# Mutating a minibinder against dystrophin

The target was dystrophin from Pancrustacea, possibly a single domain of it.

Target sequence: MAVIKYAYAHKQDIIVKPVDLQSEIETHRVVYDRLDGTGRKLLGSLTSQEDAVMLQRRLDEMNQRWNNLKSKSIAIRNRLENNSEHWNALLLSLRELTEWVIRKDTELSTLGVGPVRGDAASLQKQLDDHKAFRRQLEDKRPIVESNLLSGRQYIASEPPVSDTSDTEAAHDTDSRYMSAEEQSRELTRSIRREVGKLSEQWNNLIDRSDNWKHRLDEYMTVSSLHTCI

Starting binder sequence: ETSEEAIREIREIIDESPDSPEARELRAALDEAAALYERAKRSGRLEDYRRYLKAMKKAIIKFLDFAESQSPSEPIERFEREVELY

In silico complex, binder last:
């Protein structure tokens, strides 16, 4: 479920919303179950045996078509969850999100540098800039948190961290000749590293944005007290 | 009874669904069957009851047409094609 969502994060237009597709399938399943049950009841109201048999066949054909769609949905989910490309795509997505956060951190440094001096128009501009900046952070929050959740779920599903040769053997091994077991351990280490990095950078960015707002509010308070004269 | 419950359920499903030709035809067929049932009750005539049964069969066929139009095959096929690209 969440794992499918991350499979193609950097190619959002193509597979963008596996969670949305899963939700859409479940909505149709609920409606279909109501329609099937209702249809079975209505067949009892028919007086012709021939009509009942024919309409029963139509209901059975719909049921079979729905079961085929359910099987396809399960197979697609399983393919994505078991595909090593899926987990490598998560790793890439975590890195791209970290790069976005770092760029925003730099942007914050240019917007929030130094104390505000000047007239009310200058202060209002900075308040507006902060509001726009914060909106961008809140818009990004769902995908940042979803990627962190998937990374943490992947880490939790793997063997305990006490790998016997984790730090040195994996580093010295040519990736061309790594065993499937070594490749899995390297992927886990990479995901753990990138989850920690994104989480730390994201929390720091949020804290810095809040601190900028606090400084702006302090200047407004001082300005208001000064003008009360 | 059970048929009355089923008809009530169908009307609820139609009301919750996006408008469609299949939904409109089903509603019309159900309304016609209900009117013919009320006529048959008042007259007590077998001919009127037979008209009701014929209208009810039509409504059941329209219900199956509507149910088939609700198939989710397009979203799944679209998603399947997109996964194949990777």
């Amino acid at each position: 479920m969440a794992v499918i969502k991350y499979a193609y994060a950097h190619k959002q237009d193509i597979i963008v919303k596996p969670v949305d597709l899963q939700s859409e399938i479940e909505t149709h399943r609920v409606v279909y179950d109501r329609l099937d049950g209702t249809g079975r009841k209505l067949l009892g109201s028919l007086t012709s045996q021939e009509d009942a048999v024919m309409l029963q066949r139509r209901l059975d054909e719909m049921n079979q078509r729905w079961n085929n769609l359910k099987s396809k949905s399960i197979a697609i989910r399983n393919r994505l969850e078991n595909n090593s490309e899926h987990w490598n795509a998560l790793l890439l997505s975590l890195r791209e999100l970290t790069e976005w956060v770092i760029r925003k951190d730099t942007e914050l440094s240019t917007l929030g540098v130094g104390p505000v001096r000047g007239d009310a128009a200058s202060l209002q501009k900075q308040l507006d800039d902060h509001k726009a900046f914060r909106r961008q952070l809140e818009d990004k929050r769902p995908i940042v948190e979803s990627n962190l959740l998937s990374g943490r779920q992947y880490i939790a599903s793997e063997p305990p961290v006490s790998d016997t040769s984790d730090t040195e053997a994996a580093h010295d091994t040519d990736s061309r000749y790594m065993s499937a077991e070594e490749q899995s351990r390297e992927l886990t280490r990479s995901i753990r590293r990138e989850v920690g990095k994104l989480s730390e950078q994201w929390n720091n960015l949020i804290d810095r944005s809040d601190n900028w707002k606090h400084r702006l509010d302090e200047y407004m308070t001082v300005s208001s007290l000064h003008t009360c004269i | 009874e059970t048929s009355e419950e089923a008809i009530r359920e169908i009307r609820e499903i139609i009301d919750e669904s996006p408008d469609s030709p299949e939904a409109r035809e089903l509603r019309a067929a159900l309304d016609e069957a209900a009117a013919l049932y009320e006529r048959a009750k008042r007259s007590g005539r077998l001919e009127d009851y037979r008209r009701y049964l014929k209208a009810m069969k039509k409504a059941i066929i329209k219900f199956l047409d509507f149910a088939e139009s609700q198939s989710p095959s397009e979203p799944i096929e679209r998603f399947e094609r997109e996964v194949e690209l990777y």

All structures and outcomes were computed rather than measured, with each effect judged by comparing predicted interfaces.

Design 1. I76L changed a helix 4 isoleucine of the starting binder that lay against target Ile25 and Leu69. The mutation was predicted to be tolerated, with no real gain, so the starting binder remained the incumbent. Leucine kept target Leu69 and traded Ile25 for Leu21, Lys72 and Ile76, suggesting that either aliphatic shape suited this largely nonpolar patch.

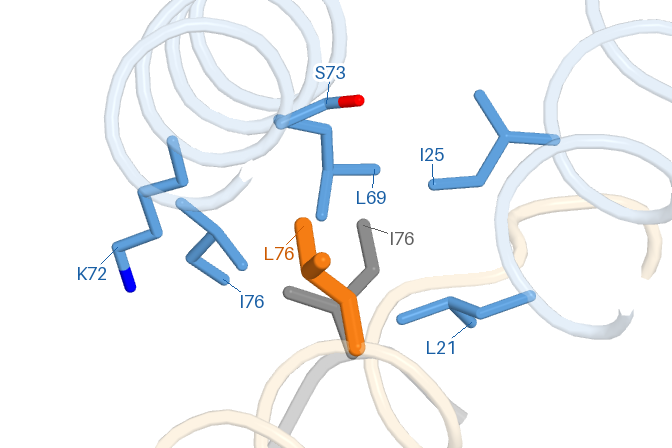
I76L, with the old side chain in gray, the new one in orange and target residues, including Leu21, Ile25 and Leu69, in blue. Only one of the repeated predictions is pictured each time, with dashes for its possible hydrogen bonds; only those that persist from model to model count as bonds in the text.

Design 2. E1M replaced the binder's N-terminal glutamate, which had no lasting contact with the target. Predicted binding was greatly improved, and this design became the incumbent. Methionine settled against target Lys41 and Leu42, while several nearby contacts were lost or rearranged. Its flexible, nonpolar chain probably covered the leucine and the lysine's hydrocarbon stem as a charged glutamate could not.

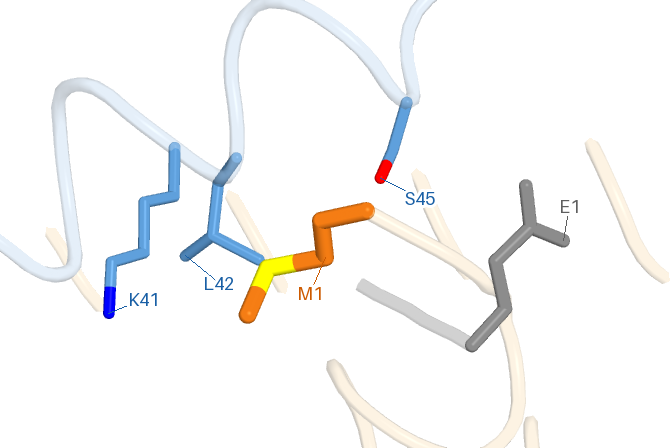
E1M beside target Lys41, Leu42 and Ser45, with the old binder laid onto the new pose.

Design 3. K54S altered a helix 3 lysine with no regular target partner, and E80L a helix 4 glutamate that rested on target Ile76. The pair ranked far lower and was dropped. Binder Ser54 found no partner either, while the new leucine met target Leu21 and Ser73 and the binder shifted position. Losing an acid near target Lys72 may have mattered, but neither mutation was tested alone.

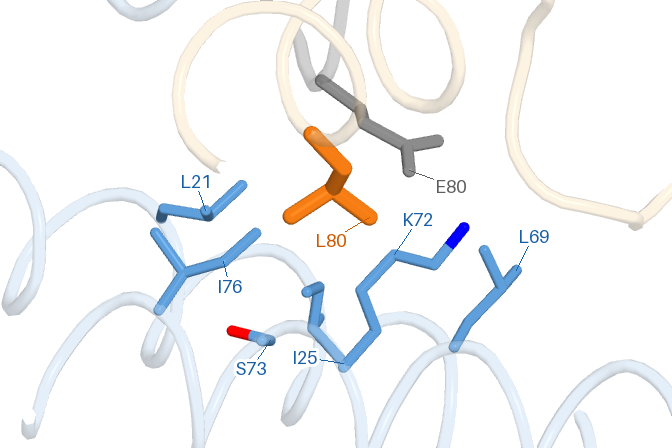
E80L among target Leu21, Lys72, Ser73 and Ile76.

Design 4. D65Y removed a helix 3 aspartate that formed a salt bridge with target Arg58, and E82D shortened a helix 4 glutamate that only grazed target Lys5. Together they were predicted to be severely damaging, and neither was kept. The binder could no longer be placed reliably on the target. The lost charge pair seemed the likelier cause, though the two effects could not be separated.

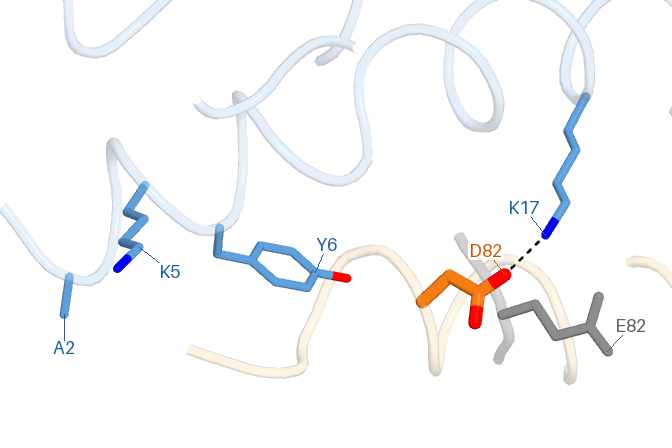
E82D near target Lys5, Tyr6 and Lys17.

Design 5. I61F enlarged a helix 3 isoleucine that just brushed target Leu55 and Arg58. This design outperformed the incumbent in silico and replaced it. The ring lay against target Leu46, Met54 and Leu55, and neighboring binder Ile60 also gained contact with that Leu55. Phenylalanine apparently filled a hydrophobic space that isoleucine had been too short to occupy.

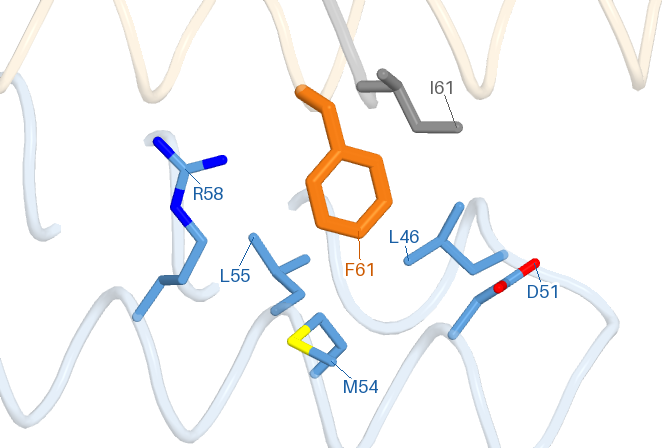
I61F with target Leu46, Met54, Leu55 and Arg58.

Design 6. F61W put a larger ring in place of that phenylalanine, which touched target Leu46, Met54 and Leu55. The result was far inferior by the score, so phenylalanine stayed. Tryptophan still reached target Met54 and Leu55, but met Arg58 instead of Leu46. The site seemed selective for size and shape, with isoleucine too small and tryptophan too bulky to sit the same way.

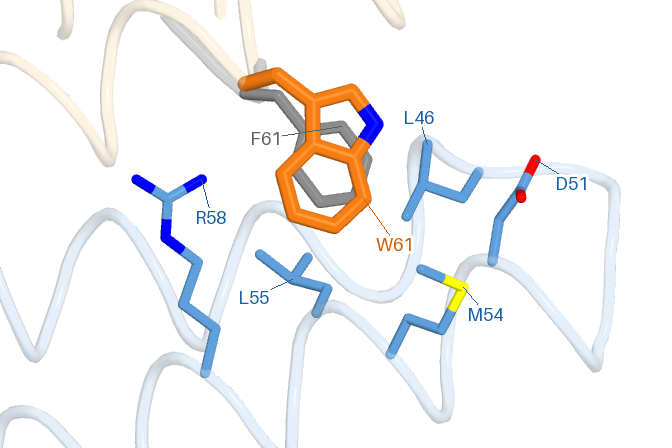
F61W with target Leu46, Met54, Leu55 and Arg58.

Design 7. K57S shortened a helix 3 lysine that leaned on target Leu46 and formed a salt bridge with target Asp51. Predicted binding was reduced, and the lysine was retained. Serine made a hydrogen bond to the same aspartate, which probably could not make up for both the charge pairing and the packing of the long chain.

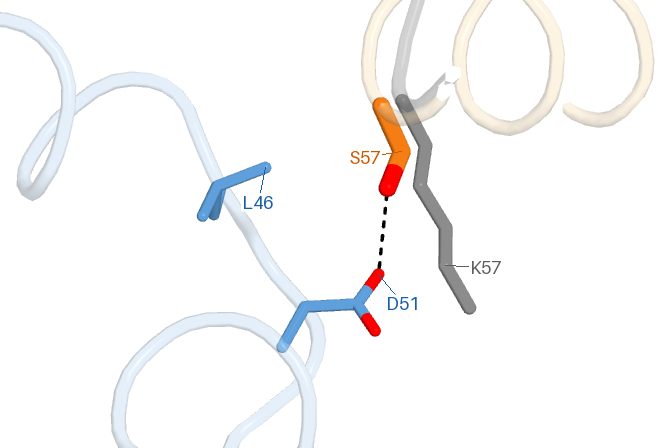
K57S next to target Leu46 and Asp51.

Design 8. F79D replaced a helix 4 phenylalanine in contact with target Tyr6, Leu21 and Ile76, while Y86I replaced the terminal tyrosine, which lay on target Ile14. The design underperformed badly in silico and was set aside. No dependable bound arrangement emerged. Putting a charge against a hydrophobic patch was a plausible cause, although losing the terminal ring may have contributed.

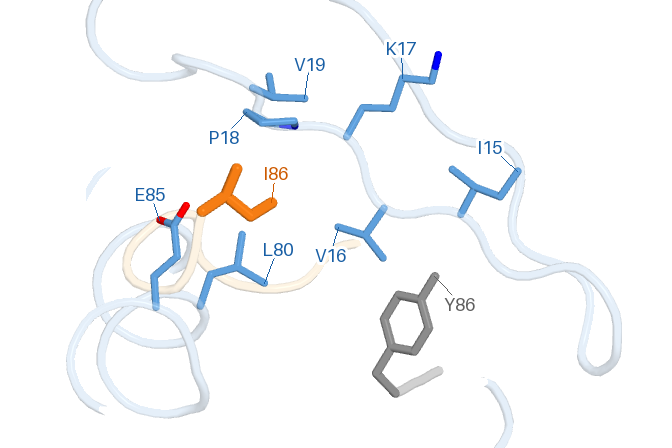
Y86I near target Ile15, Val16, Lys17 and Pro18, with the variant laid onto the earlier design's pose.

Design 9. A67L added bulk at a helix 3 alanine that sat against target Leu35 and Met62. It ranked lower, and alanine was kept. Leucine touched target Tyr32 and Leu35 but no longer Met62, and binder Phe61 lost its contact with target Leu55. A small side chain here may have let the helix lie closer to the target.

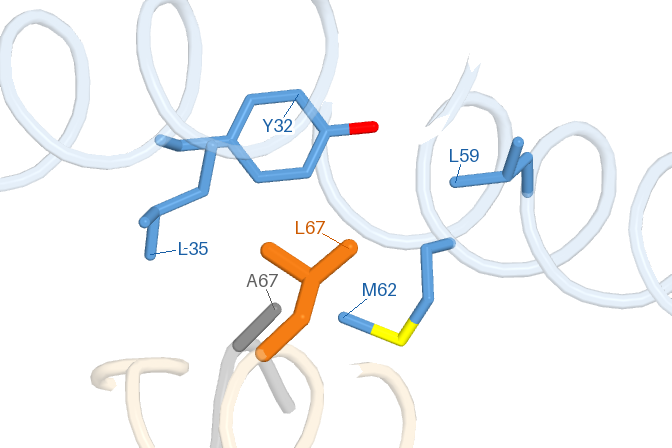
A67L among target Tyr32, Leu35, Leu59 and Met62.

Design 10. Q70F swapped a helix 3 glutamine resting on target Leu35 for an aromatic residue. The mutation was predicted to be highly damaging and was not carried forward. Phenylalanine kept target Leu35 and added Val31, so the contacts did not explain the drop.

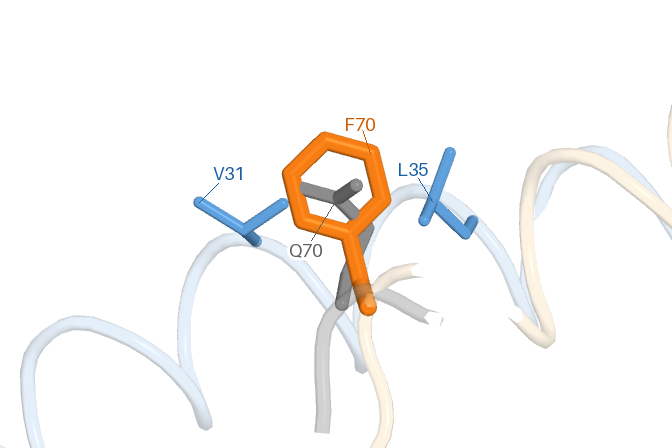
Q70F beside target Val31 and Leu35.

Design 11. F61A and F63Y changed two helix 3 phenylalanines, the first touching target Leu46, Met54 and Leu55, the second target Leu35, Thr38 and Leu42. Predicted binding was sharply reduced, and the incumbent stood. The binder's placement became too uncertain to assign contacts. Alanine presumably left a hollow, and the tyrosine hydroxyl may have been hard to bury, but either could have dominated.

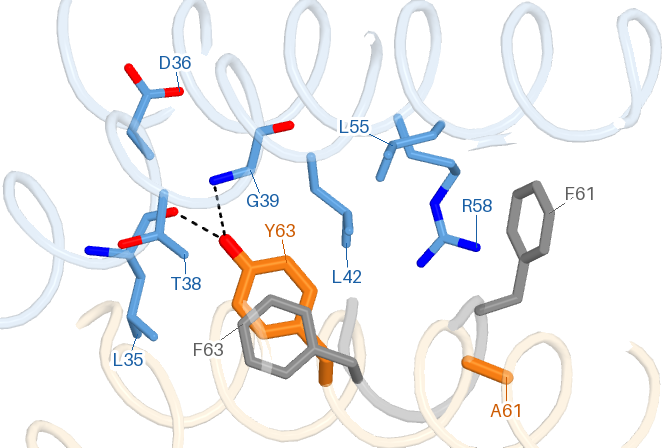
F61A and F63Y with target Leu35, Thr38, Leu42 and Leu55.

Design 12. E16H replaced a helix 1 glutamate paired with target Arg34, and L53F enlarged a helix 3 leucine on target Thr47. This combination was inferior by the score and was discarded. Histidine held no consistent contact, phenylalanine stayed on the same threonine, and the binder moved on the target. The broken salt bridge offered one explanation, though the larger ring could also have played a part.

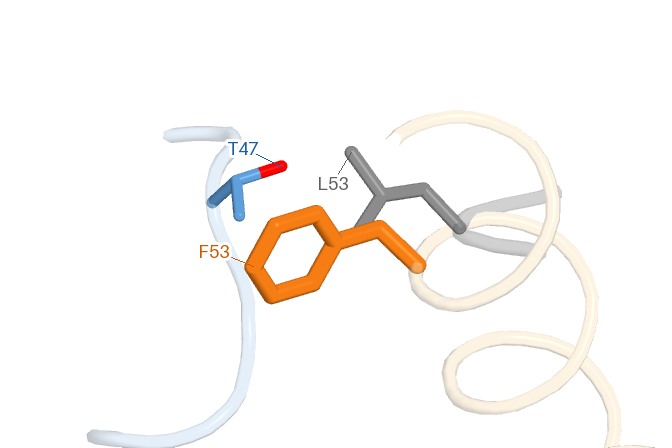
L53F next to target Thr47.

Design 13. L64V trimmed a helix 3 leucine that contacted target Leu55, Arg58 and Leu59, and F79Y added a hydroxyl to the helix 4 ring lying on target Tyr6, Leu21 and Ile76. The design ranked higher and became the incumbent. Valine retained only target Arg58. Tyrosine lay against target Lys17, Pro18 and Leu21 and formed a hydrogen bond to that lysine's backbone. The new bond may have helped, but neither mutation could be credited alone.

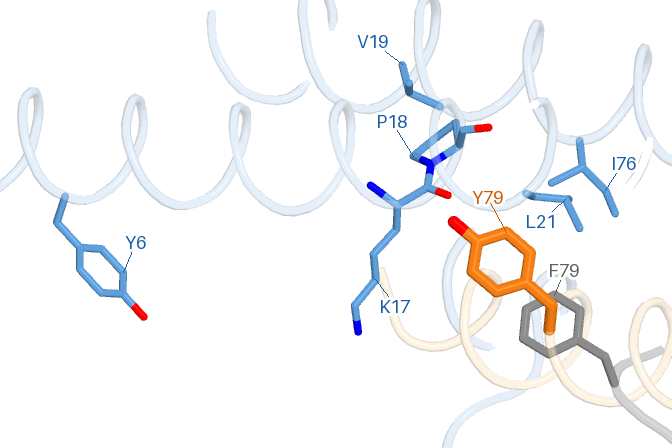
F79Y among target Tyr6, Lys17, Pro18 and Leu21.

Design 14. S71L changed a binder loop serine that scarcely reached target Leu69, and S73E a helix 4 serine that rested on the same leucine. The pair was predicted to be advantageous, and both mutations joined the incumbent. Binder Leu71 nestled among target Tyr32, Met62, Arg65 and Trp66, while the glutamate kept target Leu69 and added a salt bridge to Arg65. Binder Tyr79 also exchanged target Lys17 and Pro18 for Val16 and Glu24. The gain could have come from burying nonpolar surface, pairing charges or both.

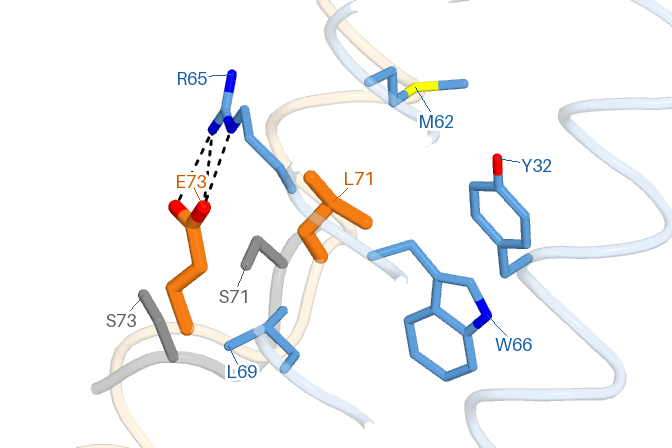
S71L and S73E with target Tyr32, Met62, Arg65, Trp66 and Leu69.

Design 15. I13E introduced an acid at a helix 1 isoleucine that touched target Arg34, Leu35 and Thr38. Predicted binding was essentially unchanged, so isoleucine stayed. Glutamate kept the first two contacts and formed a salt bridge with the arginine, but both it and binder Glu9 lost touch with target Thr38. The gains and losses probably offset each other.

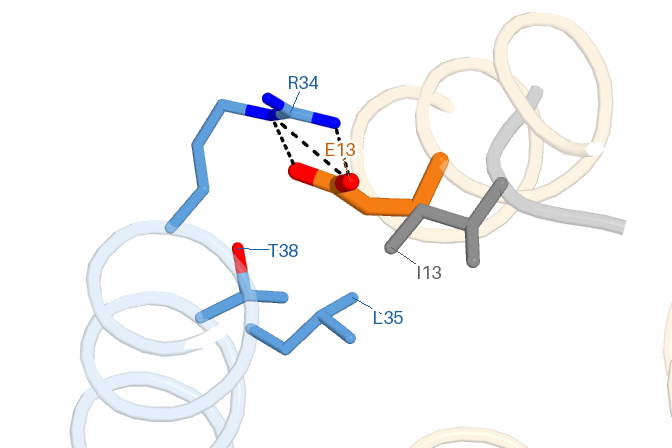
I13E beside target Arg34, Leu35 and Thr38.

The best overall was design 14, which ranked far higher than the starting binder and carried E1M, I61F, L64V, S71L, S73E and F79Y.

Final binder sequence: MTSEEAIREIREIIDESPDSPEARELRAALDEAAALYERAKRSGRLEDYRRYLKAMKKAIFKFVDFAESQLPEEPIERYEREVELY

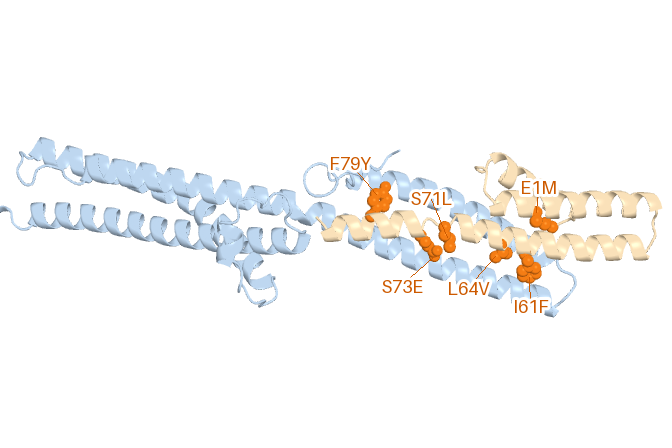
The whole final complex, with the target in pale blue, the binder in pale orange and side chains that differ from the start as orange spheres.

Against this target, the predictions favored a hydrophobic core in which binder Ile60, Phe61, Phe63 and a small Ala67 covered target Leu35, Leu42, Leu46, Met54, Leu55 and Met62. The clearest individual gains came from a flexible, nonpolar methionine at binder position 1 and a phenylalanine at 61. Binder Leu71 with Glu73, and Val64 with Tyr79, were favored as pairs. Around the core, binder Glu16, Lys57, Asp65, Glu73 and Glu80 supplied opposite charges for target Arg34, Asp51, Arg58, Arg65 and Lys72, respectively.

In the binder, the predictions allowed leucine at 76 and glutamate at 13, but disfavored extra bulk in the form of Trp61, Leu67 or Phe70, as well as a short serine at 57. On the less direct evidence of paired mutations, they also argued against removing the acids at 16, 65 and 80, stripping the ring from 61, adding a hydroxyl at 63 or placing an acid at 79.